The target is a CdiI immunity protein domain-containing protein from Pseudomonas chlororaphis.

Target sequence: MRLVFSWNYLFSMYSPECRVEGAGSFAEQLICNVLTDDGGVSRETTLEWIREGIARTERVRAGMLESSDWYRECWGADIRADGVRVCSLLDESYCAVVALESFLQLLVEWMAFLERYAFEEVRPVIAD

Starting nanobody, numbered sequentially: QVQLAESGGGLVQPGGSLRLSCSASGGFILIKIMGWYRQAPGKQRELVASIYMSRRGPTNYADSVKGRFTISRDNVEKRVYLEMNNLKPEDTAVYYCNALMNGEQYWGQGTQVTVSS

Predicted complex (target, then binder):
């Protein structure tokens, strides 16, 4: 994946953003929407919910749950060991499937980016 | 690519009202924030109002328009509105619809608002 994480000064504030560099896939665009879908709440509140998403994904990977949900404001994930379905909660035509390991790694990288609160761009490296 | 189109600008007397509308096509579901900026001749483009497209829909306003302007959205019609009341000559500007999608800003072509007696 060719994702770029950055803190952008938009609408009179610094906002954490995700964009696709180059010719991106539909799935990469939806991943960016899921990661950034904080509804305008604080970084601390966002971090708590990202941690919960990681925990749910880890439980599914470990076989402790057959499946789990993790829903944000407008976007959500249906988590299963054989894939994570990321979708708009408003329009089901905006759906894509990503590997569970890739989804978990992206949540961990996004959490680290938010925690660091440093204004250099980050290009997460995601396993194939 | 989202495309933005503004409407509702025009000439109005001080104290009057206008309602601007912005339609979004080609990606409305992907938009995180929509808003309105304005630019008067010889001045920098400035934020007027913004709204998150989330269920809560938090809003933000420039101090100069608080209490007079209201931003709202219609997710079914894929539109954002700016209700402008008690208009003043200093509100004269080109008003631009703006959308944030996947970390990038997209702009409409603008609509002129002129407040003059």
């Amino acid at each position: 994946m060719r994702l770029v994480f950055s803190w952008n000064y938009l609408f009179s504030m610094y906002s954490p953003e995700c964009r696709v560099e180059g010719a991106g896939s539909f799935a990469e665009q939806l991943i960016c929407n899921v990661l950034t879908d904080d509804g305008g709440v604080s970084r601390e509140t966002t971090l708590e919910w990202i941690r919960e998403g990681i925990a749910r994904t880890e439980r599914v990977r470990a076989g402790m749950l057959e499946s789990s949900d993790w829903y944000r404001e407008c976007w959500g994930a249906d988590i299963r060991a054989d894939g994570v379905r990321v979708c708009s909660l408003l329009d089901e035509s905006y759906c894509a499937v990503v590997a569970l390991e890739s989804f978990l790694q992206l949540l961990v990288e996004w959490m680290a980016f938010l925690e660091r609160y440093a204004f250099e761009e980050v290009r997460p490296v995601i396993a194939d | 690519q989202v495309q933005l189109a503004e409407s509702g600008g025009g000439l109005v007397q001080p104290g009057g009202s206008l309602r601007l509308s912005c339609s979004a096509s080609g990606g409305f579901i992907l938009i995180k924030i929509m808003g309105w900026y304005r630019q008067a001749p010889g001045k920098q483009r400035e934020l007027v109002a913004s709204i998150y497209m989330s269920r809560r829909g938090p809003t933000n306003y420039a101090d100069s328009v608080k209490g007079r302007f209201t931003i709202s959205r219609d997710n079914v019609e894929k539109r954002v509105y700016l209700e402008m009341n008690n208009l003043k000559p200093e509100d004269t500007a080109v008003y631009y619809c703006n959308a944030l999608m996947n970390g990038e800003q997209y702009w409409g072509q603008g609509t002129q608002v002129t407040v003059s007696s």

All structures and outcomes here are computed predictions, not laboratory measurements.

Problem 1. With tyrosine in place of Leu30 (CDR1) and isoleucine in place of Pro58 (CDR2), is the nanobody predicted to bind more tightly or more loosely?

Solution. More tightly, and both changes are kept. Tyr30 still rests against target Trp75 and Tyr94 but loses a backbone hydrogen bond to Asn33. Ile58 meets target Gly40, whereas proline only grazed Gly39. Neither change can be credited alone.

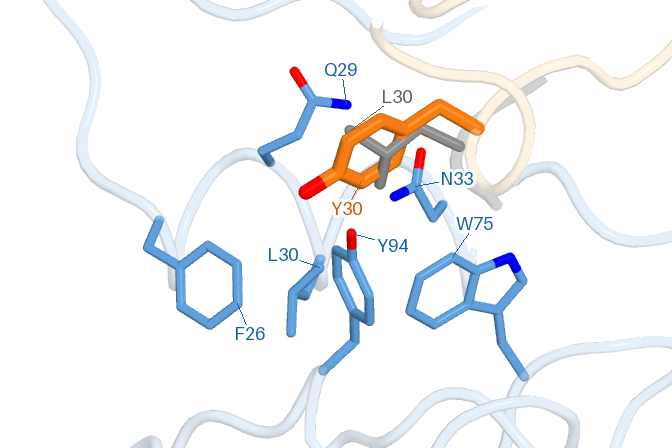
Tyrosine in place of Leu30 near target Asn33, Trp75 and Tyr94, with the old side chain gray, the new orange and target residues blue. Dashes in these pictures mark polar contacts in a single prediction; only those that persist from model to model count as bonds in the text.

Problem 2. Is predicted binding preserved with arginine in place of Lys32 (CDR1) and leucine in place of Tyr52 (CDR2)?

Solution. No, it is greatly reduced, so the running best stands. Arg32 retains the salt bridge to target Glu17 but loses the hydrogen bond to Thr36's backbone, while Leu52 gives up target Gly40. A flat ring may cover these glycines better.

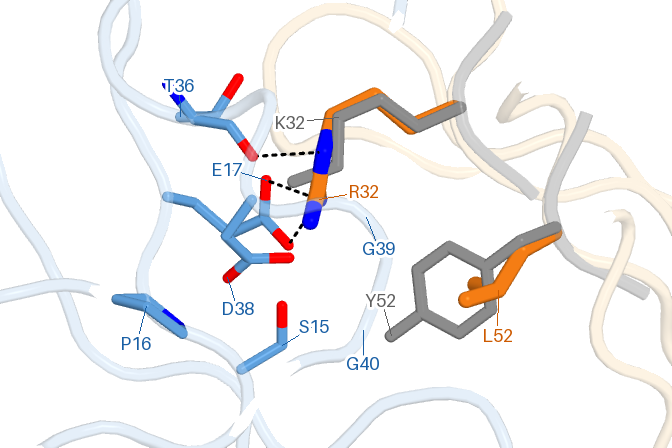
Arginine in place of Lys32 and leucine in place of Tyr52, near target Glu17, Thr36 and Gly40.

Problem 3. What would you anticipate from leucine in place of Tyr30 and glutamine in place of Asn102 (CDR3)?

Solution. A predicted improvement, and both carry forward. Leu30 recovers its backbone hydrogen bond to target Asn33. Gln102, perhaps helped by its extra length, bonds to both target Asn33 and the Gln29 backbone.

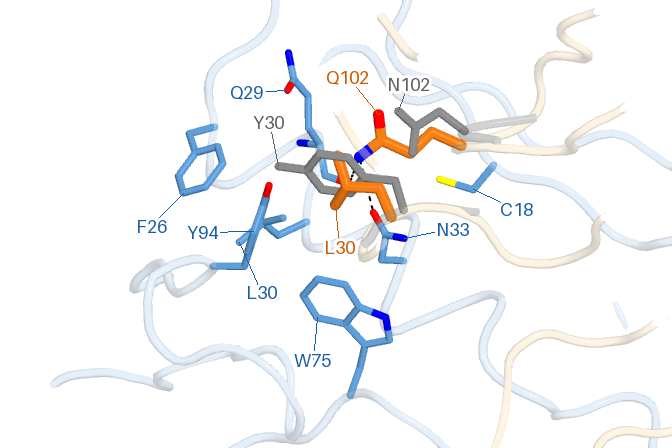
Leucine in place of Tyr30 and glutamine in place of Asn102, near target Gln29, Asn33 and Trp75.

Problem 4. Relative to the running best, is modelled binding tighter or looser with leucine in place of Ile29 (CDR1) and isoleucine in place of Leu30?

Solution. Far looser, and both are dropped. Position 29 loses its hold on target Trp75, Leu90, Asp91 and Tyr94, and position 30 keeps only Trp75. Since the side chains are isomers, shape probably matters here beyond hydrophobicity.

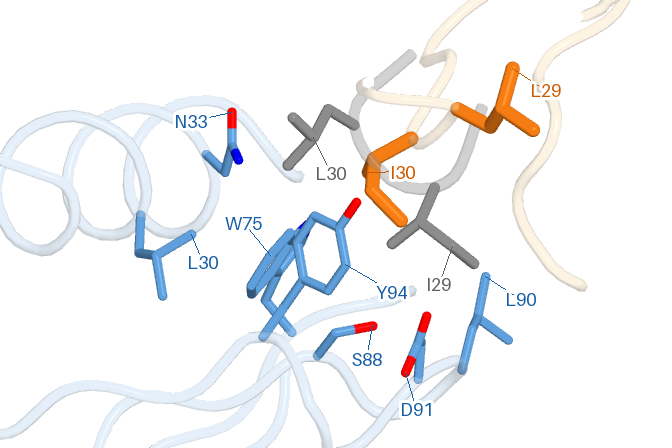
Leucine in place of Ile29 and isoleucine in place of Leu30, near target Trp75, Leu90 and Tyr94.

Problem 5. Does predicted binding hold up with tyrosine in place of Met34 (CDR1) and aspartate in place of Asn98 (CDR3)?

Solution. No, it falls, and neither is kept. Position 34 still only brushes target Phe11. Asp98 lies against that ring as asparagine did, but its charge may be costly in such nonpolar surroundings.

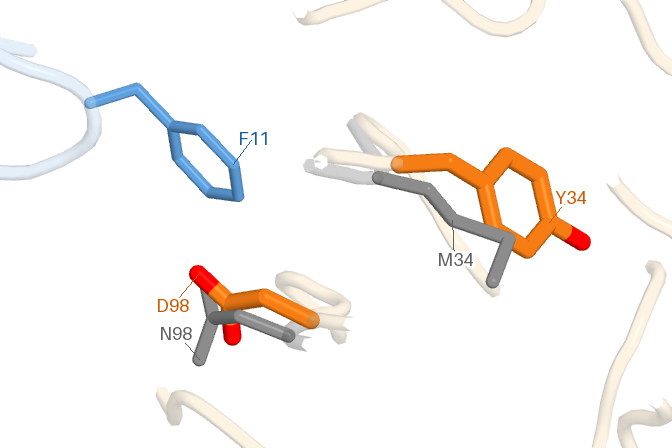
Tyrosine in place of Met34 and aspartate in place of Asn98, near target Phe11.

Problem 6. What would you expect from leucine in place of Ile29 and tyrosine in place of Ser50 (CDR2)?

Solution. A predicted decline, leaving the running best unchanged. Tyr50 touches target Met13 as well as Phe11, but Leu29 loses target Trp75 and Asp91, and binder Leu30 loses its backbone hydrogen bond. Leucine again seems a poorer fit at 29.

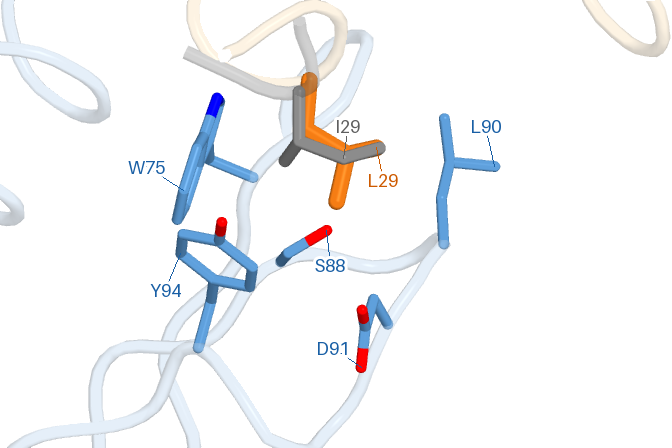
Leucine in place of Ile29, near target Trp75, Asp91 and Tyr94.

Problem 7. Is computed binding tighter or looser with leucine in place of Asn98 and lysine in place of Leu100 (CDR3)?

Solution. Looser, so both are discarded. Leu98 adds contact with target Leu10. Lys100 leaves target Phe11 and forms a salt bridge with Glu17, while binder Lys32 loses its own, suggesting that the lysines compete.

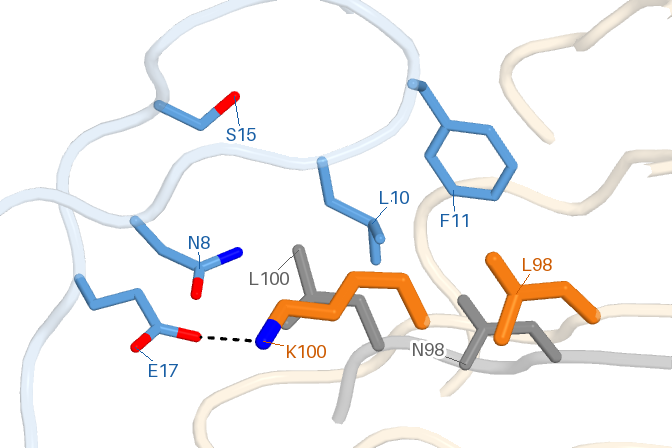
Leucine in place of Asn98 and lysine in place of Leu100, near target Leu10, Phe11 and Glu17.

Problem 8. Is predicted binding preserved with tryptophan in place of Leu30 and asparagine in place of Gln102?

Solution. No, it is reduced, and neither stays. Trp30 spreads onto target Phe26, Gln29 and Leu30 but forfeits the backbone hydrogen bond to Asn33. The shorter Asn102 bonds to target Gln29's side chain instead of its backbone. Broader contact need not help.

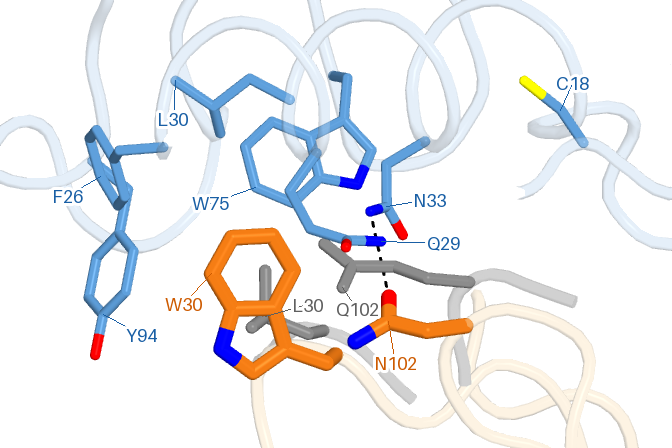
Tryptophan in place of Leu30 and asparagine in place of Gln102, near target Phe26, Gln29 and Asn33.

Problem 9. What would you anticipate from tryptophan in place of Leu30 and glutamine in place of Gly103 (CDR3)?

Solution. A steep predicted decline, and both are rejected. Gln103 reaches target Arg19 and the Cys18 backbone, where glycine made little contact. However, Trp30 again lacks the bond to target Asn33, and binder Lys32 loses its salt bridge. Added bulk may displace the loops.

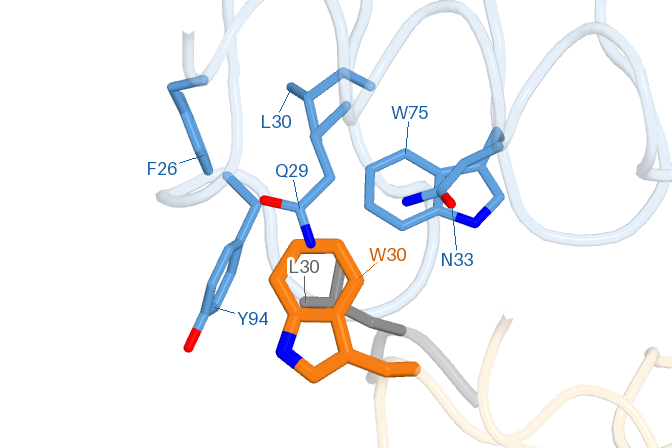
Tryptophan in place of Leu30, near target Phe26, Asn33 and Trp75.

Problem 10. Is modelled binding tighter or looser with valine in place of Ser54 (CDR2) and tyrosine in place of Gly103?

Solution. Far looser, and the running best stands. Ser54 lay against target Glu73, and Gly103 skimmed target Asn8, Glu17 and Cys18. The variant cannot be placed reliably, so crowding by tyrosine is only a guess.

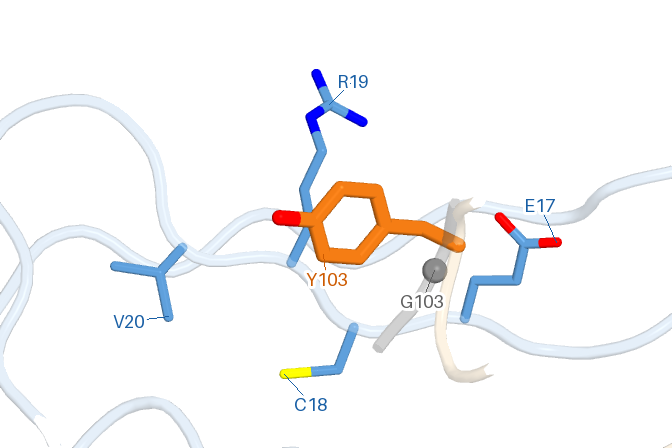
Tyrosine in place of Gly103, near target Glu17, Cys18 and Arg19.

Problem 11. Is predicted binding preserved with isoleucine in place of Asn98 and valine in place of Glu104 (CDR3)?

Solution. Preserved and improved, so both are adopted. Ile98 touches target Leu10 as well as Phe11, plausibly a better hydrophobic match. Glu104 only grazed target Arg19, and valine makes no lasting contact. Binder Lys32 also gains a salt bridge to target Asp38. Either change could be responsible.

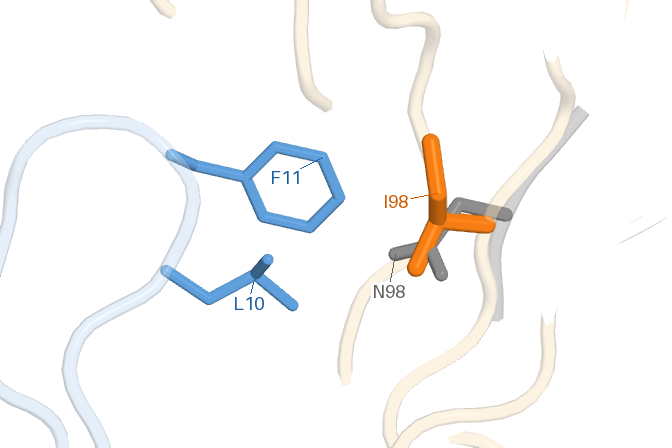
Isoleucine in place of Asn98, near target Leu10 and Phe11.

Problem 12. What would you expect from phenylalanine in place of Met34 and alanine in place of Gly35 (CDR1)?

Solution. A predicted decline, and neither is retained. Position 34 loses its faint contact with target Phe11, while Ala35 settles against that ring. The new methyl may nudge its neighbours, as binder Tyr37 loses target Leu10 and binder Lys32 loses target Asp38.

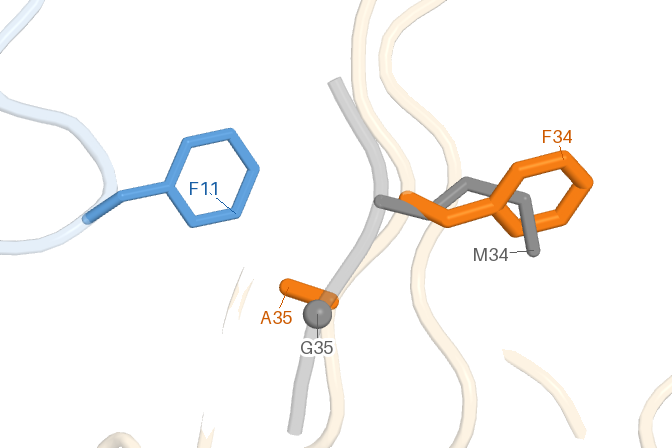
Phenylalanine in place of Met34 and alanine in place of Gly35, near target Phe11.

Problem 13. Is computed binding tighter or looser with isoleucine in place of Leu30 and glycine in place of Ser50?

Solution. Looser, and both are set aside. Ile30 keeps leucine's contacts, but Gly50 scarcely reaches target Phe11, which binder Ile98 also loses. Poorer packing around that ring is a plausible cause.

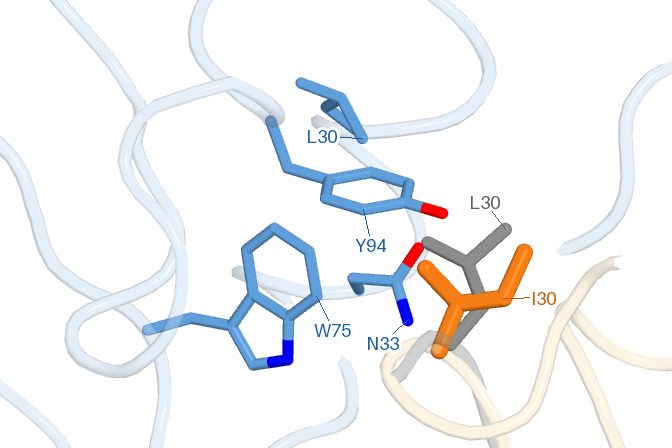
Isoleucine in place of Leu30, near target Asn33, Trp75 and Tyr94.

Problem 14. Does predicted binding hold up with methionine in place of Ile29 and glutamate in place of Tyr52?

Solution. No, it drops sharply, and neither is kept. Met29 retains isoleucine's partners, whereas Glu52 loses target Met13, Gly39 and Gly40. A carboxylate probably substitutes poorly for a ring here, especially near target Asp38.

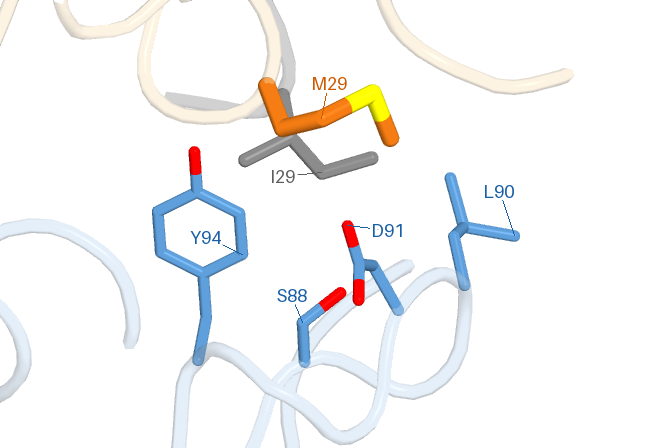
Methionine in place of Ile29, near target Leu90, Asp91 and Tyr94.

Problem 15. What would you anticipate from valine in place of Ile29 and methionine in place of Ile33 (CDR1)?

Solution. Essentially no difference in predicted binding, so the running best remains. The smaller Val29 loses target Leu90, while Met33 keeps target Phe11 and adds Met13. The effects may cancel, or both may be small.

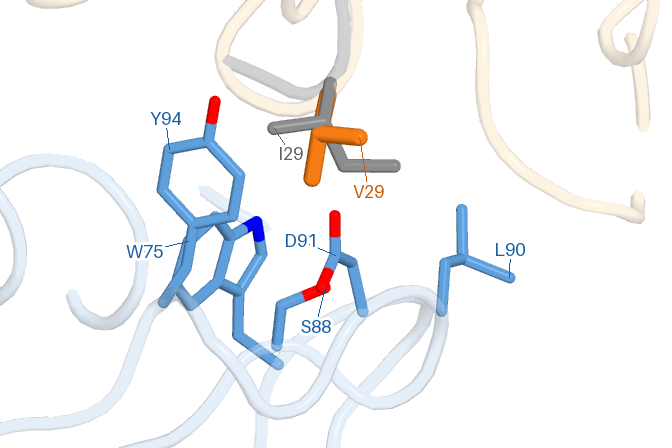
Valine in place of Ile29, near target Leu90, Asp91 and Tyr94.

The overall best design comes from trial 11. It carries Ile58, Ile98, Gln102 and Val104 and is predicted to bind far better than the start.

Final sequence: QVQLAESGGGLVQPGGSLRLSCSASGGFILIKIMGWYRQAPGKQRELVASIYMSRRGITNYADSVKGRFTISRDNVEKRVYLEMNNLKPEDTAVYYCIALMQGVQYWGQGTQVTVSS

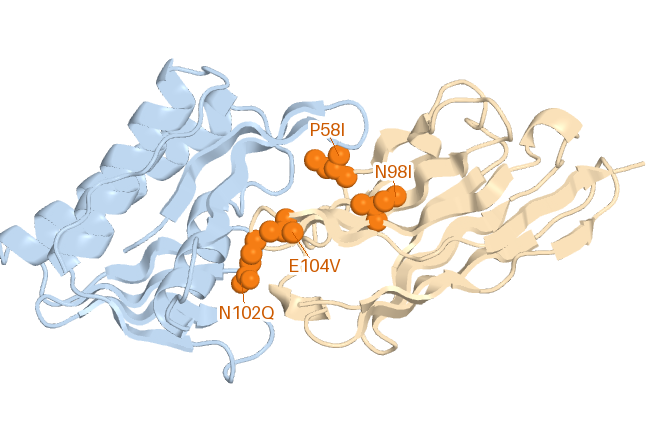
The final complex, with the target pale blue, the binder pale orange and side chains that differ from the start as orange spheres.

The predictions favor a binder that surrounds target Leu10 and Phe11 with uncharged, mostly hydrophobic side chains: Ile33, Ser50, Ile98 and framework Tyr37 and Leu47. They favor aliphatic Ile29 and Leu30 at the target's Trp75, Leu90 and Tyr94 patch, and aromatic Tyr52 with Ile58 over its Gly39–Gly40 loop. The binder's polar anchors are Lys32, pairing with target Glu17 and Asp38, and Gln102, bonding to target Gln29 and Asn33.

Because changes came in pairs, the cautions are tentative. In the binder, the predictions disfavor leucine at 29, tryptophan or isoleucine at 30, aromatics at 34, losing the ring at 52, aspartate at 98, lysine at 100 and bulk at 103.